# Shaping a minibinder for a winged helix-turn-helix regulator

An arginine stands out among the leucines, valines and alanines of this largely helical site. The target is a winged helix-turn-helix transcriptional regulator from Planctomycetia, possibly one domain of it, and the binder has 81 residues. All structures and binding effects here are computed, not measured.

Target sequence: MKRKSKPKAACCPPPEDSPDLRPTEGPQADRELASFAKALGHVARVQIVRLLLRKNSCVCGGIVDELPLAQSTVSQHLKVLKQAGLVRGEIDGPRVCYCIEPRALRRLRALVGSL

Starting binder: QSEKERSLLNFMRNIEGSEMSEKDKLEFAKGIMAIFILLILEGDEEIEEKYLKKLSKAKNFYEVFSLVKRYLREVEEKRRQ

## 1. S7F and L39F

The binder's Ser7 grazes target Val112 and Leu115, while Leu39 rests against target Leu105 and Leu108 and makes a backbone hydrogen bond to Arg109. What if both become phenylalanine?

Prediction: Binding is expected to be far weaker, with no reliable placement on the target. Either ring may be too bulky, but their effects cannot be separated.

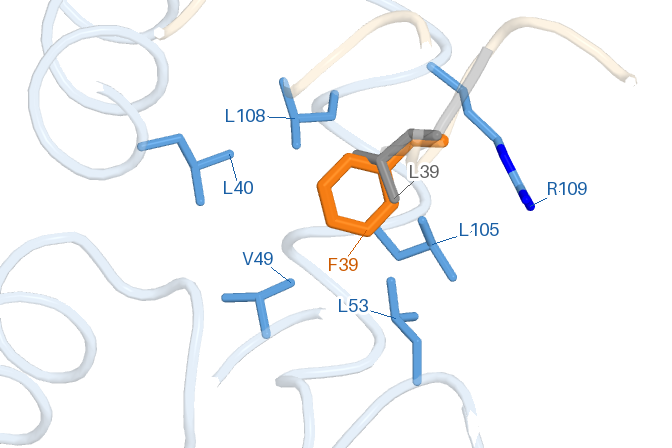
L39F near target Leu105, Leu108 and Arg109, with the old side chain gray, the new one orange and target residues blue. Each close-up shows one of several predicted models, with close polar atoms joined by dashes; the discussion ignores those that don't recur across predictions.

## 2. A34Q

The binder's Ala34, in its second helix, lies against target Leu40. How does glutamine fare there?

Prediction: A large predicted loss, leaving no convincing complex. There is probably too little room for a long polar side chain.

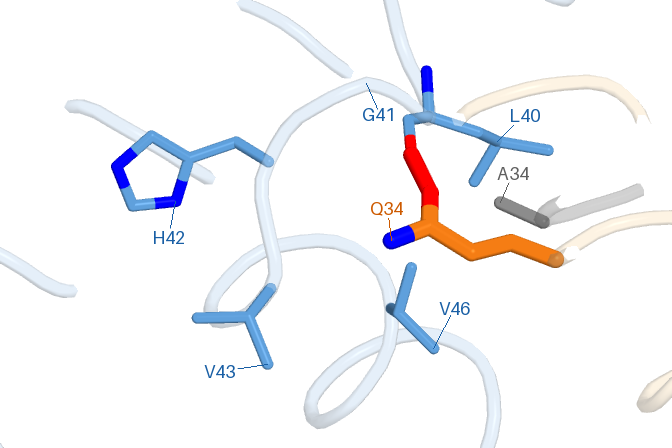
A34Q with target Leu40, Val43 and Val46.

## 3. A34E

What if the same alanine, beside target Leu40, becomes glutamate?

Prediction: This design also underperforms badly in silico and finds no dependable pose. Since neutral glutamine fares similarly, size may matter more than charge.

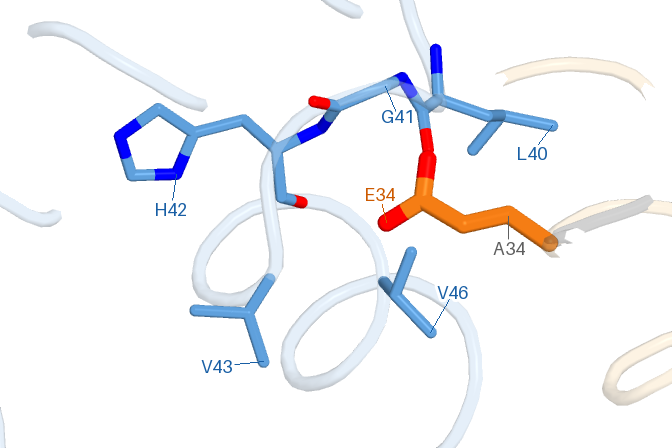
A34E laid onto the earlier design's pose, near target Leu40 and Val46.

## 4. L39R

The binder's Leu39 meets target Leu105, Leu108 and Arg109. What does arginine do in its place?

Prediction: It is predicted to weaken binding. Arg39 only brushes Arg109, and binder Ile40 loses target Val112. A positive charge probably suits neither the leucines nor the neighboring arginine.

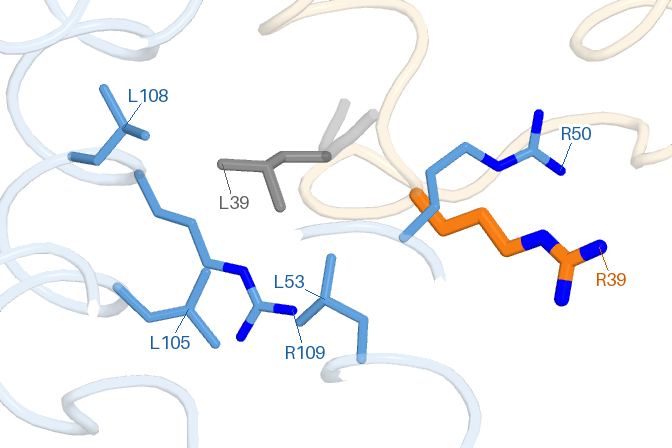
L39R with target Leu105, Leu108 and Arg109.

## 5. G31V and S56Y

The binder's Gly31 lightly contacts target Ala37, Leu40 and Gly41, and Ser56, in the third helix, meets target Val43. What follows from valine and tyrosine here?

Prediction: The design is expected to be a much weaker binder, with no credible docking. Both mutations add bulk, so either could crowd the interface.

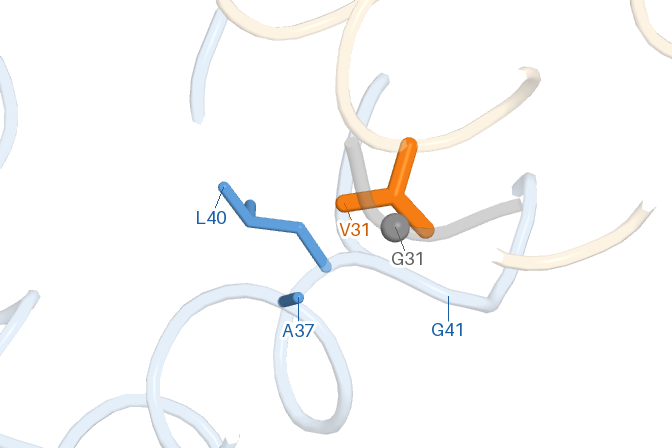
G31V, one of the two mutations, with target Ala37, Leu40 and Gly41.

## 6. G31V

What happens when only binder Gly31, facing target Ala37, Leu40 and Gly41, becomes valine?

Prediction: Again a large predicted loss and no trustworthy pose. Valine alone is enough, probably because the helix approaches too closely for a branched side chain. The effect of S56Y remains unknown.

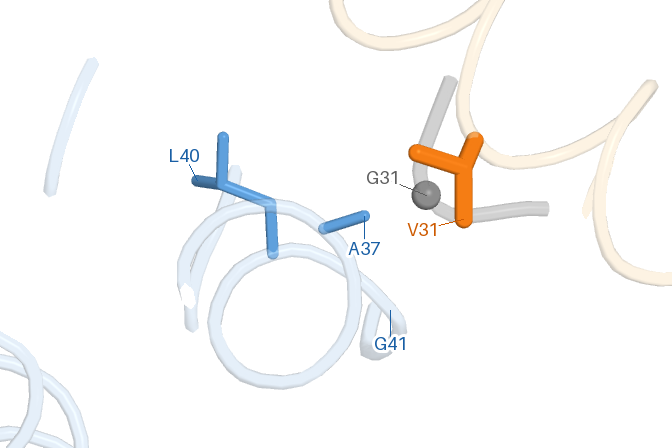
G31V beside target Ala37, Leu40 and Gly41.

## 7. S7R

The binder's Ser7, in the first helix, skims target Val112 and Leu115. How does arginine compare?

Prediction: The design is predicted to bind more tightly and becomes the best design so far. Arg7 leans on target Leu115 and hydrogen-bonds to the backbone of Gly113 and Leu115. Its length likely lets it reach exposed carbonyls at the target's C-terminus.

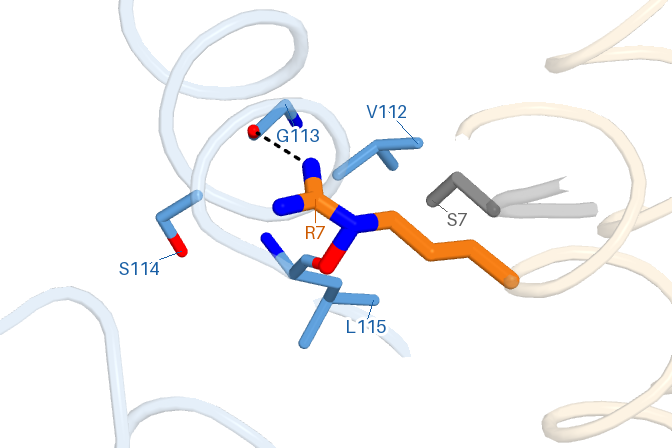
S7R with target Val112, Gly113, Ser114 and Leu115.

## 8. L39V

With Arg7 in place, binder Leu39 contacts target Leu105, Leu108 and Arg109. What does the shorter valine do?

Prediction: It underperforms in silico. Val39 keeps those partners and the backbone hydrogen bond, and binder Ile35 gains target Phe36, so the contacts do not explain the loss. Valine's lower helix propensity may contribute.

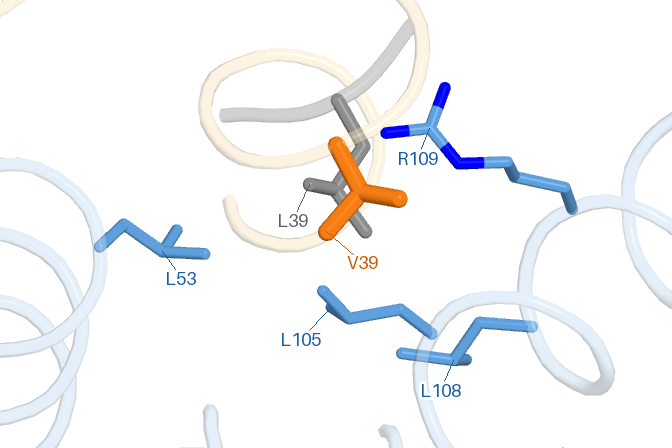
L39V with target Leu105, Leu108 and Arg109.

## 9. E48N

The binder's Glu48, in the third helix, forms a salt bridge with target Arg50. What if it becomes asparagine?

Prediction: Binding is expected to weaken. Asn48 holds no lasting target contact, although binder Leu39 picks up target Leu53. The shorter, neutral amide probably cannot replace the charge pairing.

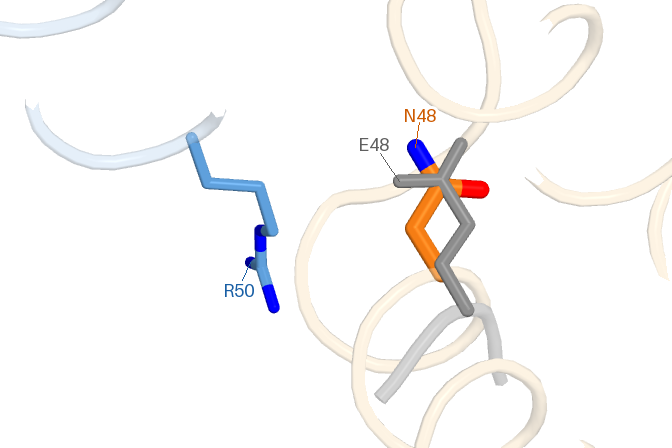
E48N and target Arg50.

## 10. L38E and I40Y

The binder's Leu38 sits against target Val46 and Arg50, and its loop residue Ile40 against target Val112. How do glutamate and tyrosine fare?

Prediction: The design is predicted to bind far more weakly, and its position is uncertain. Burying a charge beside Val46 could be costly, as could tyrosine's bulk, but neither mutation is tested alone.

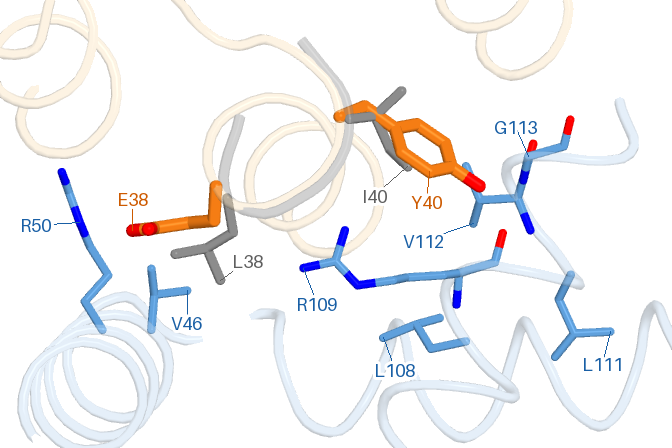
L38E and I40Y laid onto the earlier design's pose, near target Val46, Arg50 and Val112.

## 11. F11L

The binder's Phe11, in the first helix, touches target Leu33 and Leu115. What changes with leucine?

Prediction: A predicted loss. Leu11 keeps Leu115 but loses Leu33, suggesting that in this design it takes the larger ring to span both.

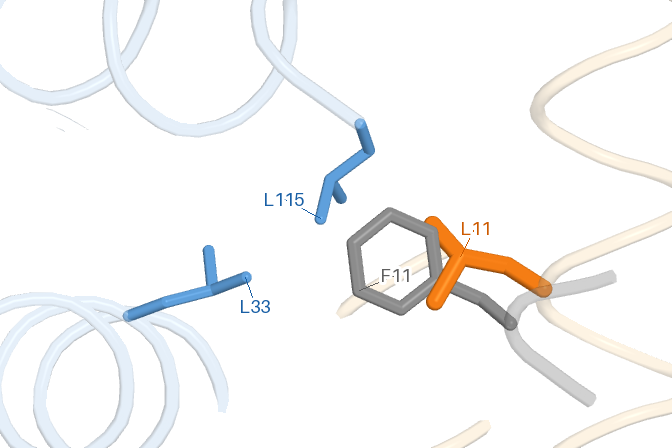
F11L with target Leu33 and Leu115.

## 12. R7V

The binder's Arg7 lies along target Leu115 and hydrogen-bonds to the backbone there and at Gly113. What does valine offer?

Prediction: This is expected to be a weaker binder. Val7 makes no persistent contact, consistent with a position that rewards reach and hydrogen-bond donors.

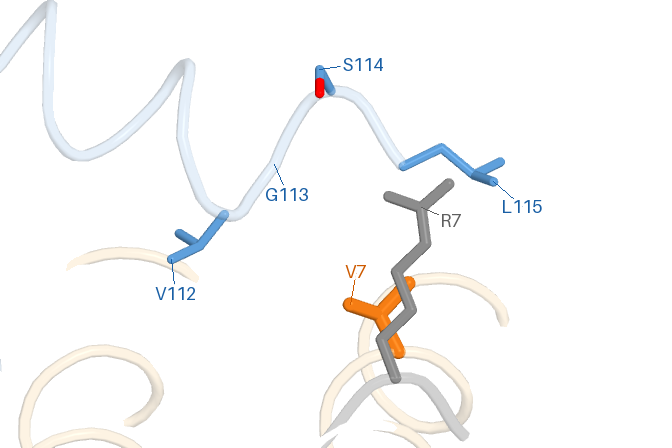
R7V with target Gly113 and Leu115.

## 13. A34G

The binder's Ala34 now just grazes target Leu40 and Val46. What happens without its methyl group?

Prediction: A large predicted gain makes this the best design so far. Gly34 only brushes Val46, but binder Glu45 and Leu55 gain contacts with target Arg54 and Val43 respectively, while Arg7 stops resting on Leu115. Glycine usually destabilizes helices, yet here it may let the binder settle closer, which fits the losses with glutamine and glutamate.

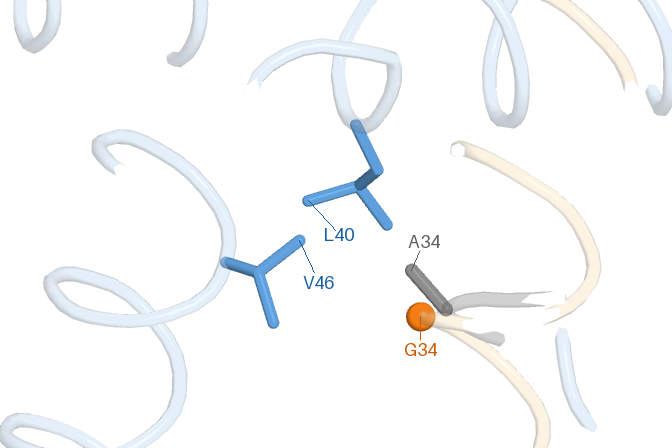
A34G with target Leu40 and Val46.

## 14. F28L

The binder's Phe28, in the second helix, covers target Ala34 and Ala37. How does leucine compare?

Prediction: Computed binding is about the same, and Phe28 stays. Leu28 keeps only target Ala34, binder Phe11 loses target Val112, and Leu39 loses its backbone hydrogen bond. The ring seems dispensable on this shallow surface.

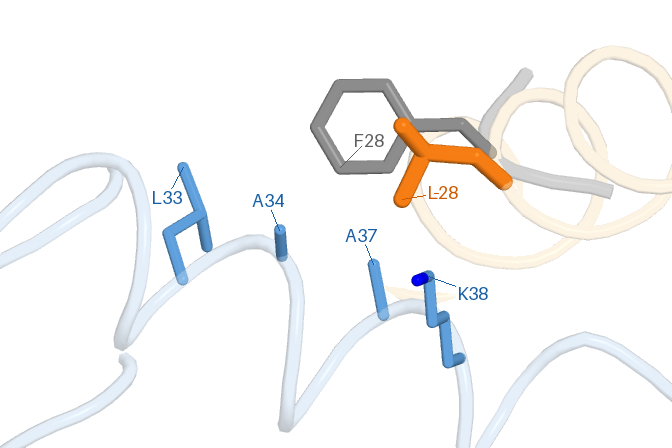
F28L with target Ala34 and Ala37.

## 15. F36I and L41Q

The binder's Phe36 contacts target Val112, while its loop residue Leu41 has no regular partner. What do isoleucine and glutamine bring?

Prediction: Together they are predicted to strengthen binding, and both join the best design so far. Each only skims target Leu115. Binder Phe11 trades target Val112 for Asp30, Ile35 gains target Phe36, and Leu38 gains target Leu40, while Leu39 loses Leu105 and its backbone hydrogen bond. The benefit may come from this repacking, and neither mutation can be credited alone.

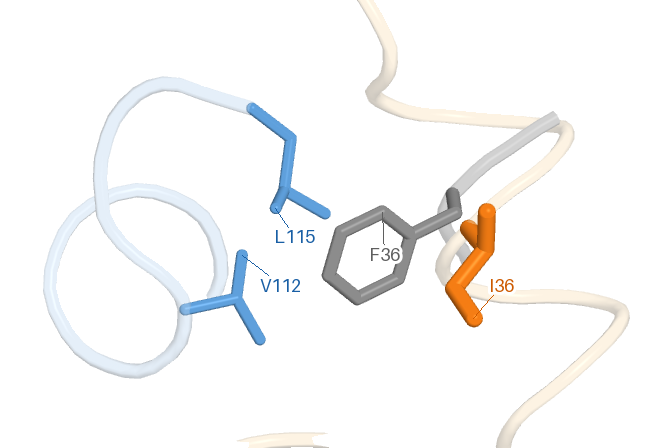
F36I, one of the two mutations, with target Val112 and Leu115.

## 16. F11L

The binder's Phe11 now lies across target Asp30, Leu33 and Ala34. What does leucine do in this setting?

Prediction: Little changes in silico, and Phe11 is retained. Leu11 makes only slight contact with Leu33, and binder Ile35 loses target Phe36. The contacts do not show why a previously costly mutation is tolerated, though the repacked interface may rely less on this position.

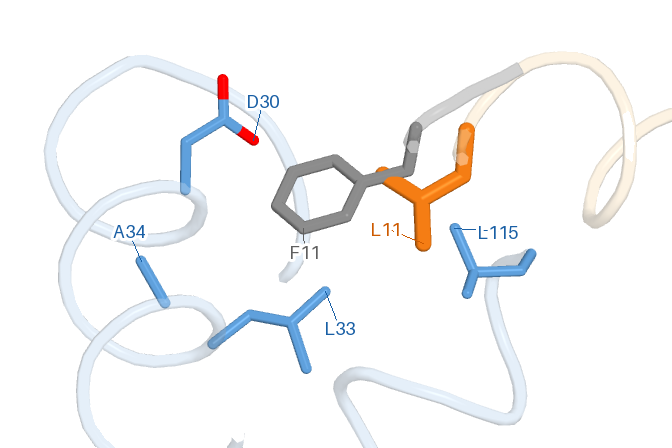
F11L with target Asp30, Leu33 and Ala34.

## 17. F11Y and F28M

The binder's Phe11 touches target Asp30, Leu33 and Ala34, and Phe28 touches target Ala34 and Ala37. What about tyrosine and methionine?

Prediction: Binding is expected to be essentially unchanged, so neither is kept. Tyr11 meets target Leu33 and Leu115, and Met28 adds target Lys38 to the two alanines. Binder Arg7 regains Leu115, while Ile35 loses target Phe36. Both positions seem tolerant, though opposing effects could cancel.

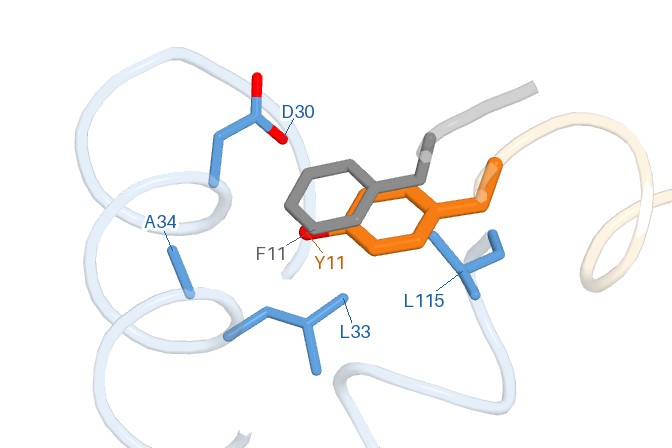
F11Y, one of the two mutations, with target Asp30, Leu33, Ala34 and Leu115.

## What the target wants from a binder

The best overall is design 15, carrying S7R, A34G, F36I and L41Q. It is predicted to bind far more tightly than the start, with a confidently modelled interface.

Final binder: QSEKERRLLNFMRNIEGSEMSEKDKLEFAKGIMGIIILLIQEGDEEIEEKYLKKLSKAKNFYEVFSLVKRYLREVEEKRRQ

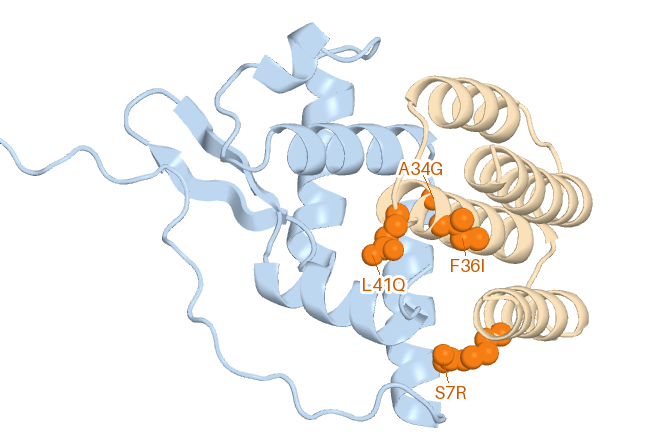
The final complex, with the target pale blue, the binder pale orange and side chains that differ from the start as orange spheres.

The predictions favor a hydrophobic second helix that sits close to the target. Binder Ile35 contacts target Phe36, Ala37, Leu40 and Leu108, and Leu38 spans target Leu40, Val46, Val49, Arg50 and Leu53. At binder position 39, facing Leu108 and Arg109, leucine does better than valine or arginine.

Around this core, binder Glu45, Glu48 and Glu49 pair with target Arg50 and Arg54, while Leu52, Leu55 and Ser56 cover target Val43. Arginine is favored over serine or valine at binder position 7, although in the final model it rests against target Glu25 instead of the C-terminus. Binder positions 11 and 28 appear to accept several sizeable, mostly nonpolar side chains in the later designs, and Ile36 and Gln41 are supported only as a pair.

The predictions argue against removing the charge at binder position 48 and, most strongly, against added bulk at positions 31 and 34, where glycine is the favored residue among those tried.